Student: The site on our target, a DUF4426 domain-containing protein, mixes aromatic and aliphatic side chains with charged and polar groups. How does a nanobody cover the oily parts without stranding polar groups away from water?

The target sequence is: MNSAMIRTLTSLIFLLTTFLSVAANAEKKEVFPGPDGSDYEVHYIAFASTFLDEEVARQYQLVRSRSLGLVNISIIKVDKEGKRKAVGGSVQAEMINEIRQSQFLSFQQVIEGDAIYYLAQLQYREGDLLTFDVTVYPQGGTQPLKLRFTQNFYND

The starting nanobody is: QLQLVESGGGLVQAGGSMRLSCAASNNVENYYVGWHRQAPGKQRELVAKILLLFGYHADSVKGRFTISRDNTKNTVYLQMNSLKVEDTAVYYCAATTWDTSRAYWGQGTQVTVSS

The two are predicted to dock like this:
Amino acid sequence: MNSAMIRTLTSLIFLLTTFLSVAANAEKKEVFPGPDGSDYEVHYIAFASTFLDEEVARQYQLVRSRSLGLVNISIIKVDKEGKRKAVGGSVQAEMINEIRQSQFLSFQQVIEGDAIYYLAQLQYREGDLLTFDVTVYPQGGTQPLKLRFTQNFYND
Amino acid sequence: QLQLVESGGGLVQAGGSMRLSCAASNNVENYYVGWHRQAPGKQRELVAKILLLFGYHADSVKGRFTISRDNTKNTVYLQMNSLKVEDTAVYYCAATTWDTSRAYWGQGTQVTVSS
Repeated sequence: MNSAMIRTLTSLIFLLTTFLSVAANAEKKEVFPGPDGSDYEVHYIAFASTFLDEEVARQYQLVRSRSLGLVNISIIKVDKEGKRKAVGGSVQAEMINEIRQSQFLSFQQVIEGDAIYYLAQLQYREGDLLTFDVTVYPQGGTQPLKLRFTQNFYND
Repeated sequence: QLQLVESGGGLVQAGGSMRLSCAASNNVENYYVGWHRQAPGKQRELVAKILLLFGYHADSVKGRFTISRDNTKNTVYLQMNSLKVEDTAVYYCAATTWDTSRAYWGQGTQVTVSS
């Protein structure tokens, strides 16, 4: 094998790895090992309040605004048998803009049946690319779960 | 690659109740998941949809139908009460990303309401 063939194979492997990483993040979750063979799934989404349909926003008495967004964090524990359960905990997030100004988000817990949501409002400017540094302390866990994601905020 | 499978359809008498299930092959917590129906000779219409805890119901079914979800089972439900003959249709589950860039559809389940 000549040096050119080795470099070509290495570049292909790198490209495939990068592609798989992007595909994994399309589901907007991060998986972390938990105690006793369990896993924690941390599900996340951030979106402009204008993405809620007008009927939905009105029903929940939410203001749709070109400068207000929402972040949701959810924690699912998956035991070693694969049984899934929503769990509570502590959720902290720092929101960081492109010039590295930051602020912490204030989360409120909302329980709907067996689902547990952590919702926070945020303020954005048109075209912002915002980075979220999230730390989750699941109830019954021993270590913090850390994840980072980005979201662009647009108004048509 | 998200696959959606509807179940729970069938024949029911008017005034009766039925619950449809939409089982997803992966987590749908961050999707708009909804139920649409198509009666014979009619266009497909939205019945209900849900994103996180935020649910919507079409006026024609408000008070009778309830959408709900169980994210631990990757399943969205449509509880249908006080069924009427005009509710007869094929019911489809659909999931869209919240940015509306992709939509996934089930194959449908028949609901027939007899008088």

Tutor: We can compare variants, each against the best design so far, which we call the reference. All the structures and outcomes come from a structure prediction model, with no experimental check. Numbering runs sequentially along each chain and follows no antibody scheme.

Student: What does F54S do in the binder's CDR2?

Tutor: It is predicted to diminish binding sharply. In the starting design, Phe54 rests against the target's Val56, Tyr60 and Leu62, while the serine variant has no reliable pose. A small hydroxyl-bearing side chain probably cannot cover this hydrophobic patch as the ring does.

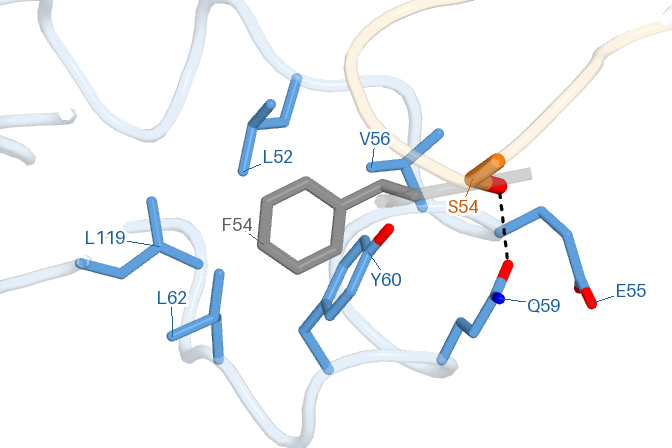
F54S with target Val56, Tyr60 and Leu62, showing the old side chain in gray, the new one in orange and target residues in blue. Dashes in these pictures mark polar contacts in a single prediction; the description keeps to bonds found in a majority of the models.

Student: And L51V, in the same loop?

Tutor: Predicted binding is weaker. The binder's Leu51 only grazes the target's Leu52, yet with valine the nanobody cannot be placed confidently. Valine is shorter and branches nearer the backbone, which might disturb the loop, but such a faint contact does not explain the loss.

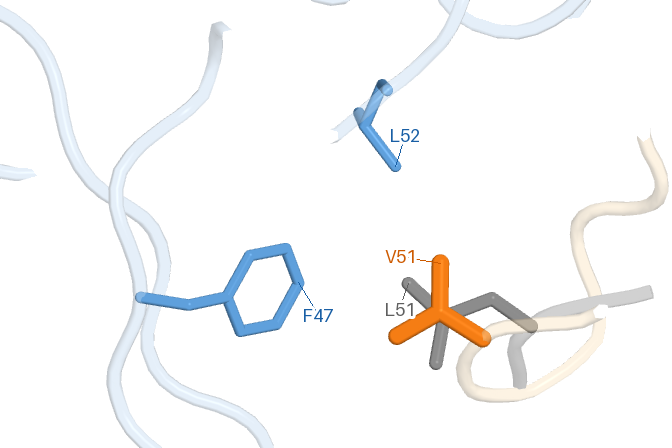
L51V beside target Phe47 and Leu52.

Student: What about L52D?

Tutor: That variant is predicted to bind worse. The binder's own Leu52, in CDR2, lies against target Phe47, Asn72 and Tyr117, and aspartate leaves the pose uncertain. Taking a carboxylate out of water to sit among aromatic rings is likely to be costly.

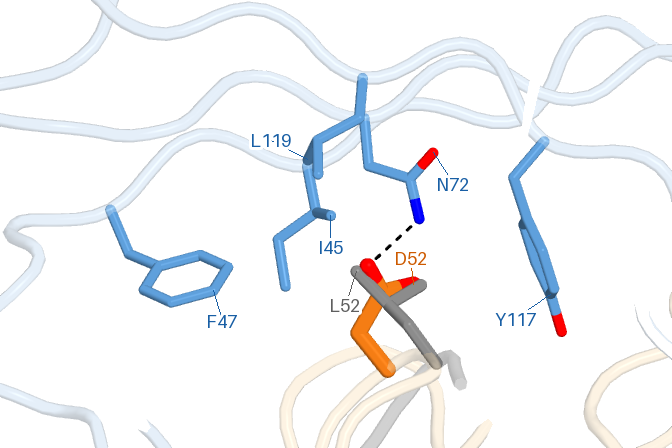
L52D with target Phe47, Asn72 and Tyr117.

Student: How does D99A fare, over in CDR3?

Tutor: Predicted binding is about the same, so the starting design remains the reference. Asp99 just brushes the target's Phe51, and alanine makes no lasting contact. In this design the side chain seems to contribute little.

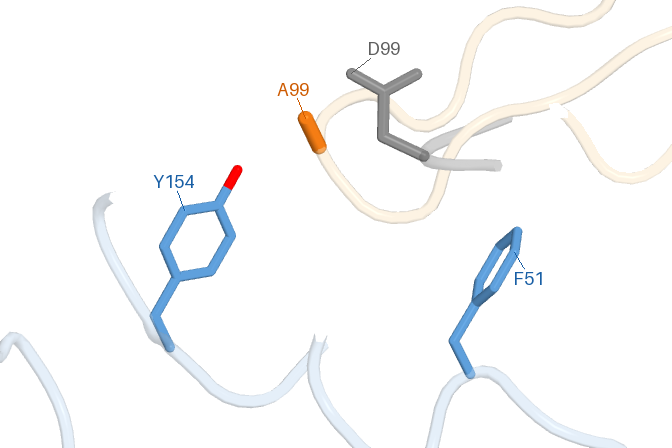
D99A near target Phe51 and Tyr154.

Student: Back in CDR2, what happens with L53V?

Tutor: The prediction hardly moves. Leu53 nestles against target Tyr60, Val110, Glu112 and Tyr117, and its backbone hydrogen-bonds to Tyr60. Valine gives up that bond and the Val110 contact but keeps the rest, which is apparently enough. The change is not carried forward.

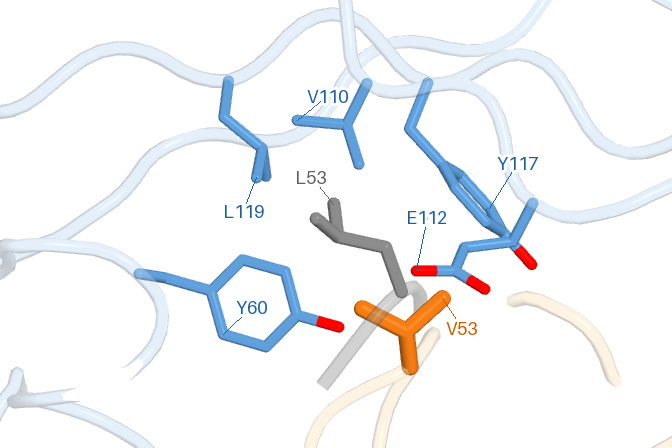
L53V among target Tyr60, Val110, Glu112 and Tyr117.

Student: And L53M?

Tutor: It is predicted to boost binding, and this variant becomes the reference. Met53 keeps the backbone bond to target Tyr60 and the contacts with Val110, Glu112 and Tyr117, though not the packing against Tyr60. Elsewhere, the binder's Asn30 gains a hydrogen bond to the backbone of target Lys28. A flexible, unbranched side chain may settle more easily here, although the local contacts offer no clear explanation.

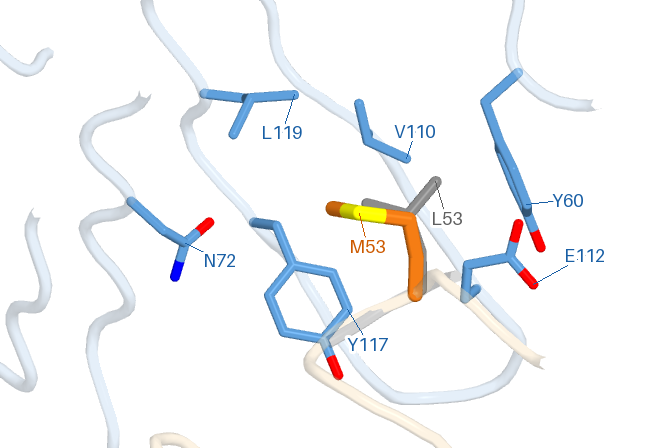
L53M among target Tyr60, Val110, Glu112 and Tyr117.

Student: With Met53 in place, what does L52Q do?

Tutor: Predicted binding is much weaker. Where leucine meets target Phe47, Asn72 and Tyr117, glutamine yields no dependable pose. Since glutamine is neutral, charge cannot be the whole difficulty at this position. Together with the aspartate result, it suggests that the spot needs a nonpolar side chain.

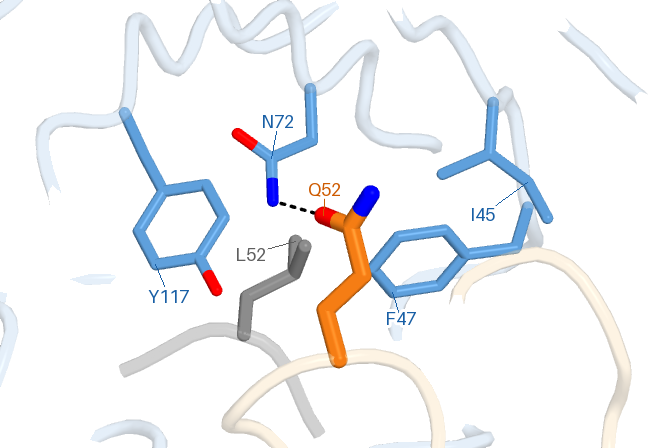
L52Q with target Ile45, Phe47, Asn72 and Tyr117.

Student: How about L52F?

Tutor: This variant is predicted to bind worse. Phenylalanine retains leucine's partners and adds target Ile45, while the binder's Phe54 reaches target Leu119. However, the binder's Asn26 loses its hydrogen bond to target Glu27. The larger ring may shift how the nanobody sits, so extra contacts need not mean a better fit.

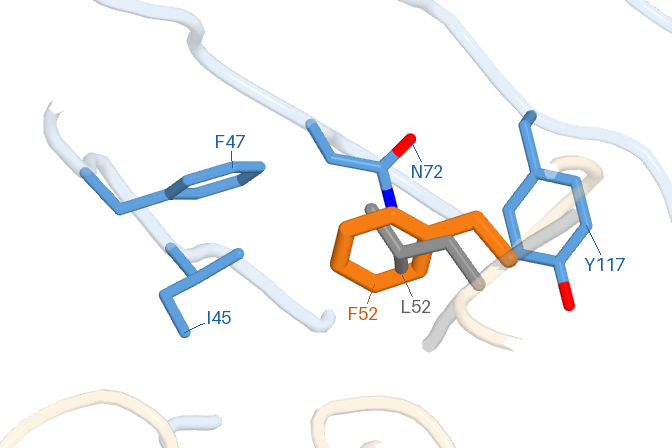
L52F with target Ile45, Phe47, Asn72 and Tyr117.

Student: What comes of F54L?

Tutor: It is predicted to diminish binding. In the reference, Phe54 touches target Leu52, Val56, Tyr60 and Leu62, and leucine trades Leu62 for Phe47. The binder's Lys49 gains contact with target Phe51 as its Trp98 loses it, and Met53 loses its backbone bond to target Tyr60. Being hydrophobic seems insufficient here, so the ring's size and shape probably matter.

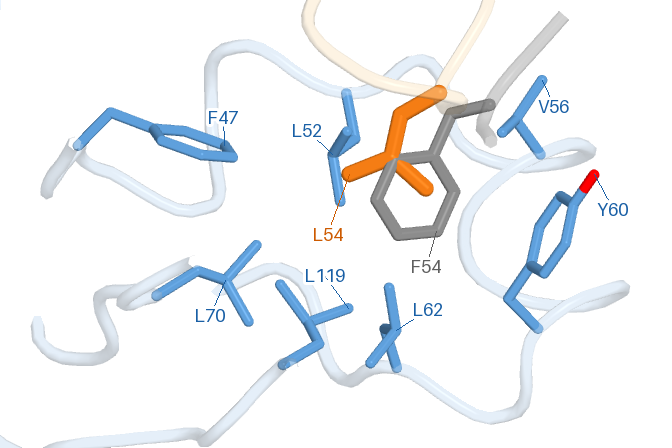
F54L with target Phe47, Leu52, Val56, Tyr60 and Leu62.

Student: And L51Y?

Tutor: Binding is predicted to be weaker. Leu51 now sits against target Phe47 and Phe51, whereas tyrosine meets target Phe47 and Leu52. The binder's Met53 picks up target Leu119, but in CDR1, Asn26 loses its bond to target Glu27 and Glu29 its packing against target His43. Making room for the ring may pull that loop out of position.

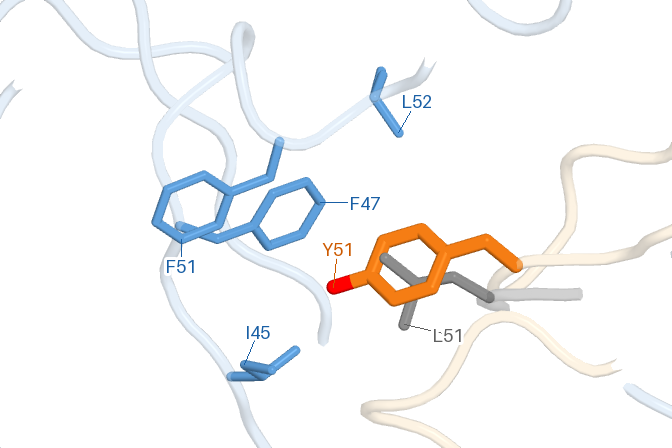
L51Y beside target Phe47, Phe51 and Leu52.

Student: What about N30D, in CDR1 itself?

Tutor: Predicted binding is essentially unchanged, and the reference stands. Asn30 hydrogen-bonds to the backbone of target Lys28 and Tyr44 and touches Ile45, while aspartate only skims Lys28. The bonds from binder Asn27 to target His43 and from binder Glu29 to target Ser74 also disappear. Exposed hydrogen bonds compete with water, which may be why these losses cost so little.

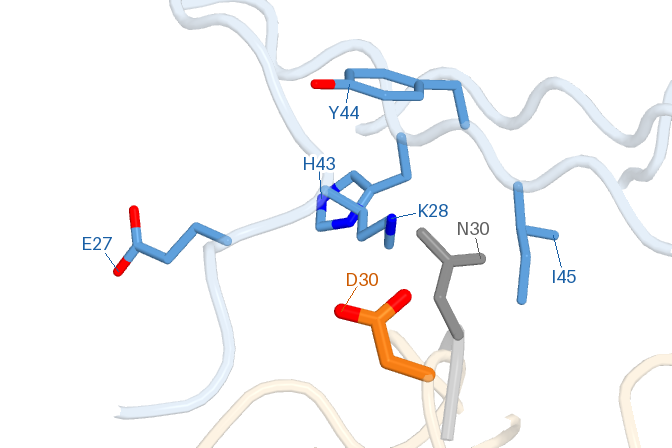
N30D near target Lys28, His43, Tyr44 and Ile45.

Student: How does L51I compare?

Tutor: It is predicted to bind about as well, so leucine stays. Isoleucine keeps target Phe51 and lets go of Phe47. Binder Tyr32 gains a hydrogen bond to the backbone of target Asp53, and the backbones of binder Leu52 and Gly55 gain bonds to target Tyr117 and Tyr60, respectively. CDR1 meanwhile gives up some contact with target His43 and Lys28, so the shifts may cancel.

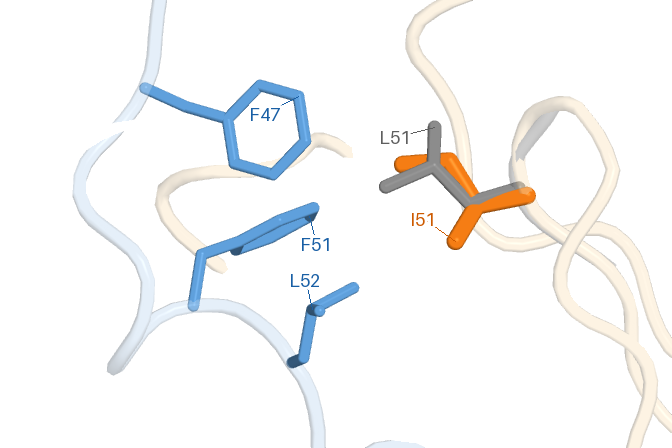
L51I beside target Phe47, Phe51 and Leu52.

Student: What does Y56P do?

Tutor: It is predicted to diminish binding greatly. The binder's Tyr56, in CDR2, leans on the target's Val56, and with proline no trustworthy pose emerges. Proline removes the ring, restricts the backbone and lacks an amide hydrogen, so either lost packing or a distorted loop could be responsible.

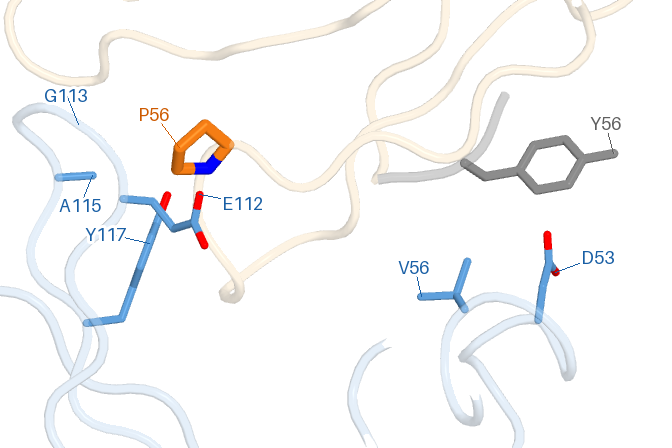
Y56P laid onto the reference's pose, with target Asp53 and Val56.

Student: And W98Y, in CDR3?

Tutor: Predicted binding is much stronger, making this the new reference. Trp98 contacts target Phe47, Phe51 and Gln151. Tyrosine keeps those, adds Ala48 and Tyr154, and forms hydrogen bonds with Tyr154 that involve the backbone on both sides. The binder's Asp99 also gains a salt bridge to target Lys28. The smaller ring plausibly lets the loop seat where packing and polar pairing can both be satisfied.

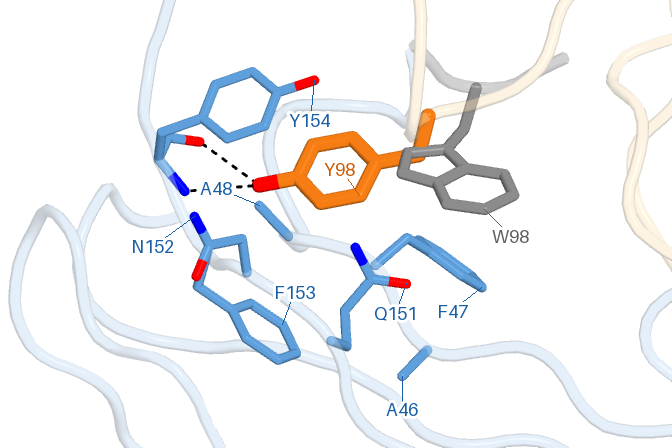
W98Y with target Phe47, Ala48, Gln151 and Tyr154.

Student: On top of Met53 and Tyr98, what does N30Q do?

Tutor: This variant is predicted to bind better and takes over as the reference. Just before the change, Asn30 only rests against target Ile45. Glutamine instead hydrogen-bonds to the backbone of target Glu27 and lies along Lys28, perhaps because its extra methylene extends the amide's reach. Binder Asn27 gains a bond to that lysine's backbone, and binder Tyr32 and Leu51 meet target Leu52. In exchange, Met53 loses its packing against target Tyr60, and Phe54 its contact with target Val56.

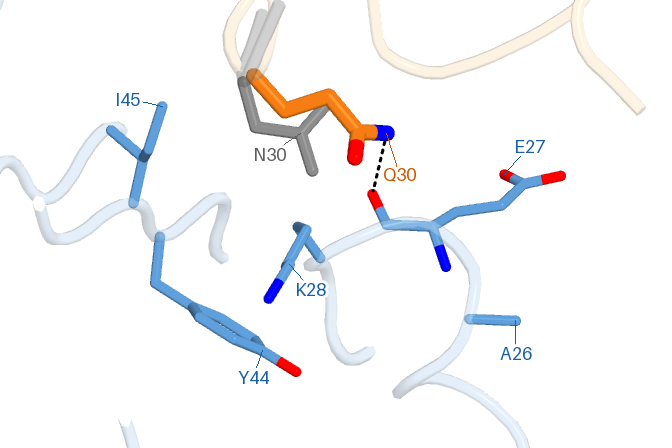
N30Q near target Glu27, Lys28 and Ile45.

Student: What happens with Y98G?

Tutor: Predicted binding is far weaker. Tyr98 spans target Phe47, Ala48, Phe51, Gln151, Phe153 and Tyr154, whereas glycine scarcely reaches Phe51 and makes no bonds to Tyr154. Binder Gln30 also loses its bond to target Glu27, and Tyr32 and Leu51 part from target Leu52. The ring appears to steady the interface well beyond its own loop.

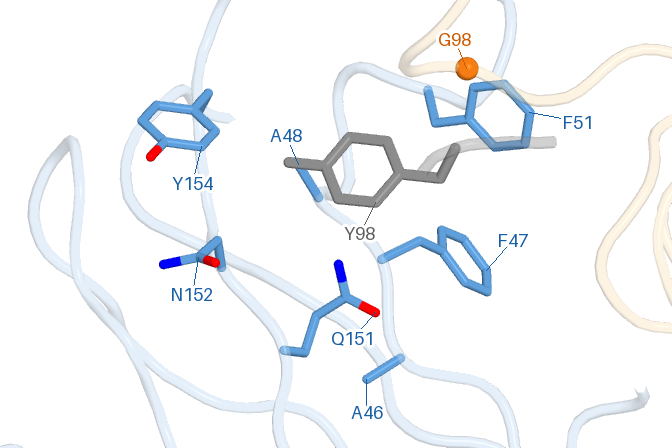
Y98G with target Phe47, Ala48, Phe51, Gln151 and Tyr154.

Student: And L52I?

Tutor: It is predicted to bind worse. The binder's Leu52 now touches target Ile45 as well as Phe47, Asn72 and Tyr117, and isoleucine misses Ile45. The two side chains are the same size and similarly hydrophobic, which points to the position of the branch.

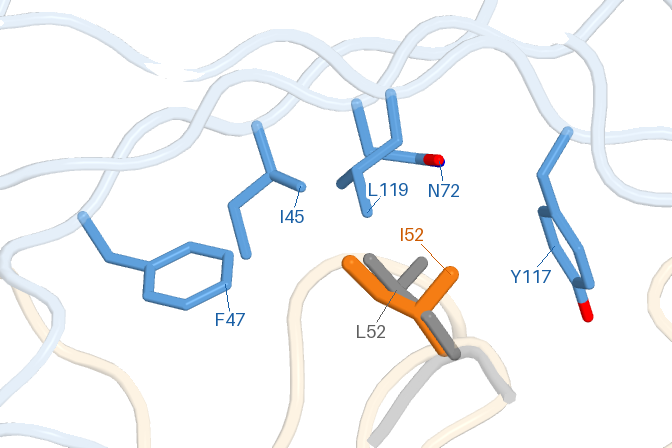
L52I with target Ile45, Phe47, Asn72 and Tyr117.

Student: What about G55E, in CDR2?

Tutor: Predicted binding stays about level, and glycine is kept. Both residues hydrogen-bond through their backbone to target Gln59 and Tyr60, which may explain the tolerance. Glutamate brings its negative charge near target Glu112, and binder Leu51 loses touch with target Leu52, with no evident net cost.

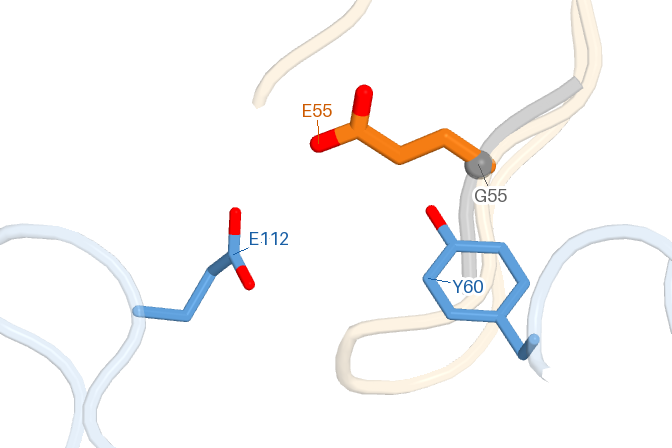
G55E near target Tyr60 and Glu112.

Student: Which design comes out best overall?

Tutor: The one carrying N30Q, L53M and W98Y. It is predicted to bind far better than the start, and its interface is modelled with confidence.

Its sequence is: QLQLVESGGGLVQAGGSMRLSCAASNNVEQYYVGWHRQAPGKQRELVAKILLMFGYHADSVKGRFTISRDNTKNTVYLQMNSLKVEDTAVYYCAATTYDTSRAYWGQGTQVTVSS

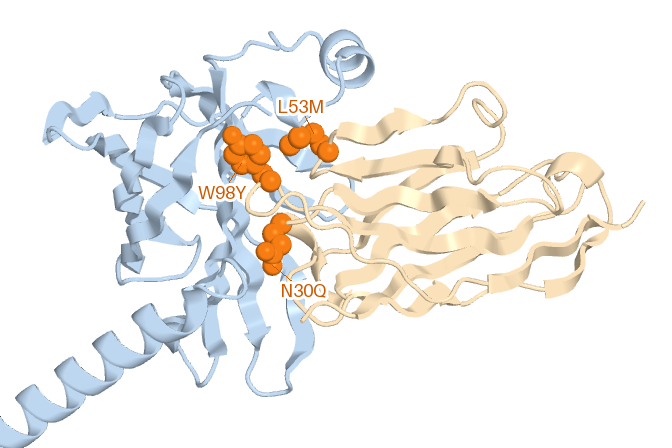
The whole final complex, with the target pale blue, the binder pale orange and the side chains from N30Q, L53M and W98Y as orange spheres.

Student: So what does this target want from a binder?

Tutor: The predictions favor closely fitted hydrophobic side chains, led by two aromatics. Binder position 98 does best with tyrosine, which lies against target Phe47 and Phe51 while hydrogen-bonding to Tyr154. Position 54 does best with phenylalanine, against target Leu52, Tyr60 and Leu62.

Binder position 52 prefers leucine over every alternative tried, whether charged, polar, larger or differently branched. Position 51 accepts leucine or isoleucine, and position 53 favors methionine against target Val110, Glu112 and Tyr117. In CDR1, glutamine is favored at position 30, where it can reach the target's backbone.

The predictions argue against polar side chains at binder position 52, removing the ring at 54 or 98, valine or tyrosine at 51, and proline at 56. Glutamate at 55 is tolerated. So is alanine at 99, but that comparison comes before Asp99 forms its salt bridge and may not hold alongside Tyr98.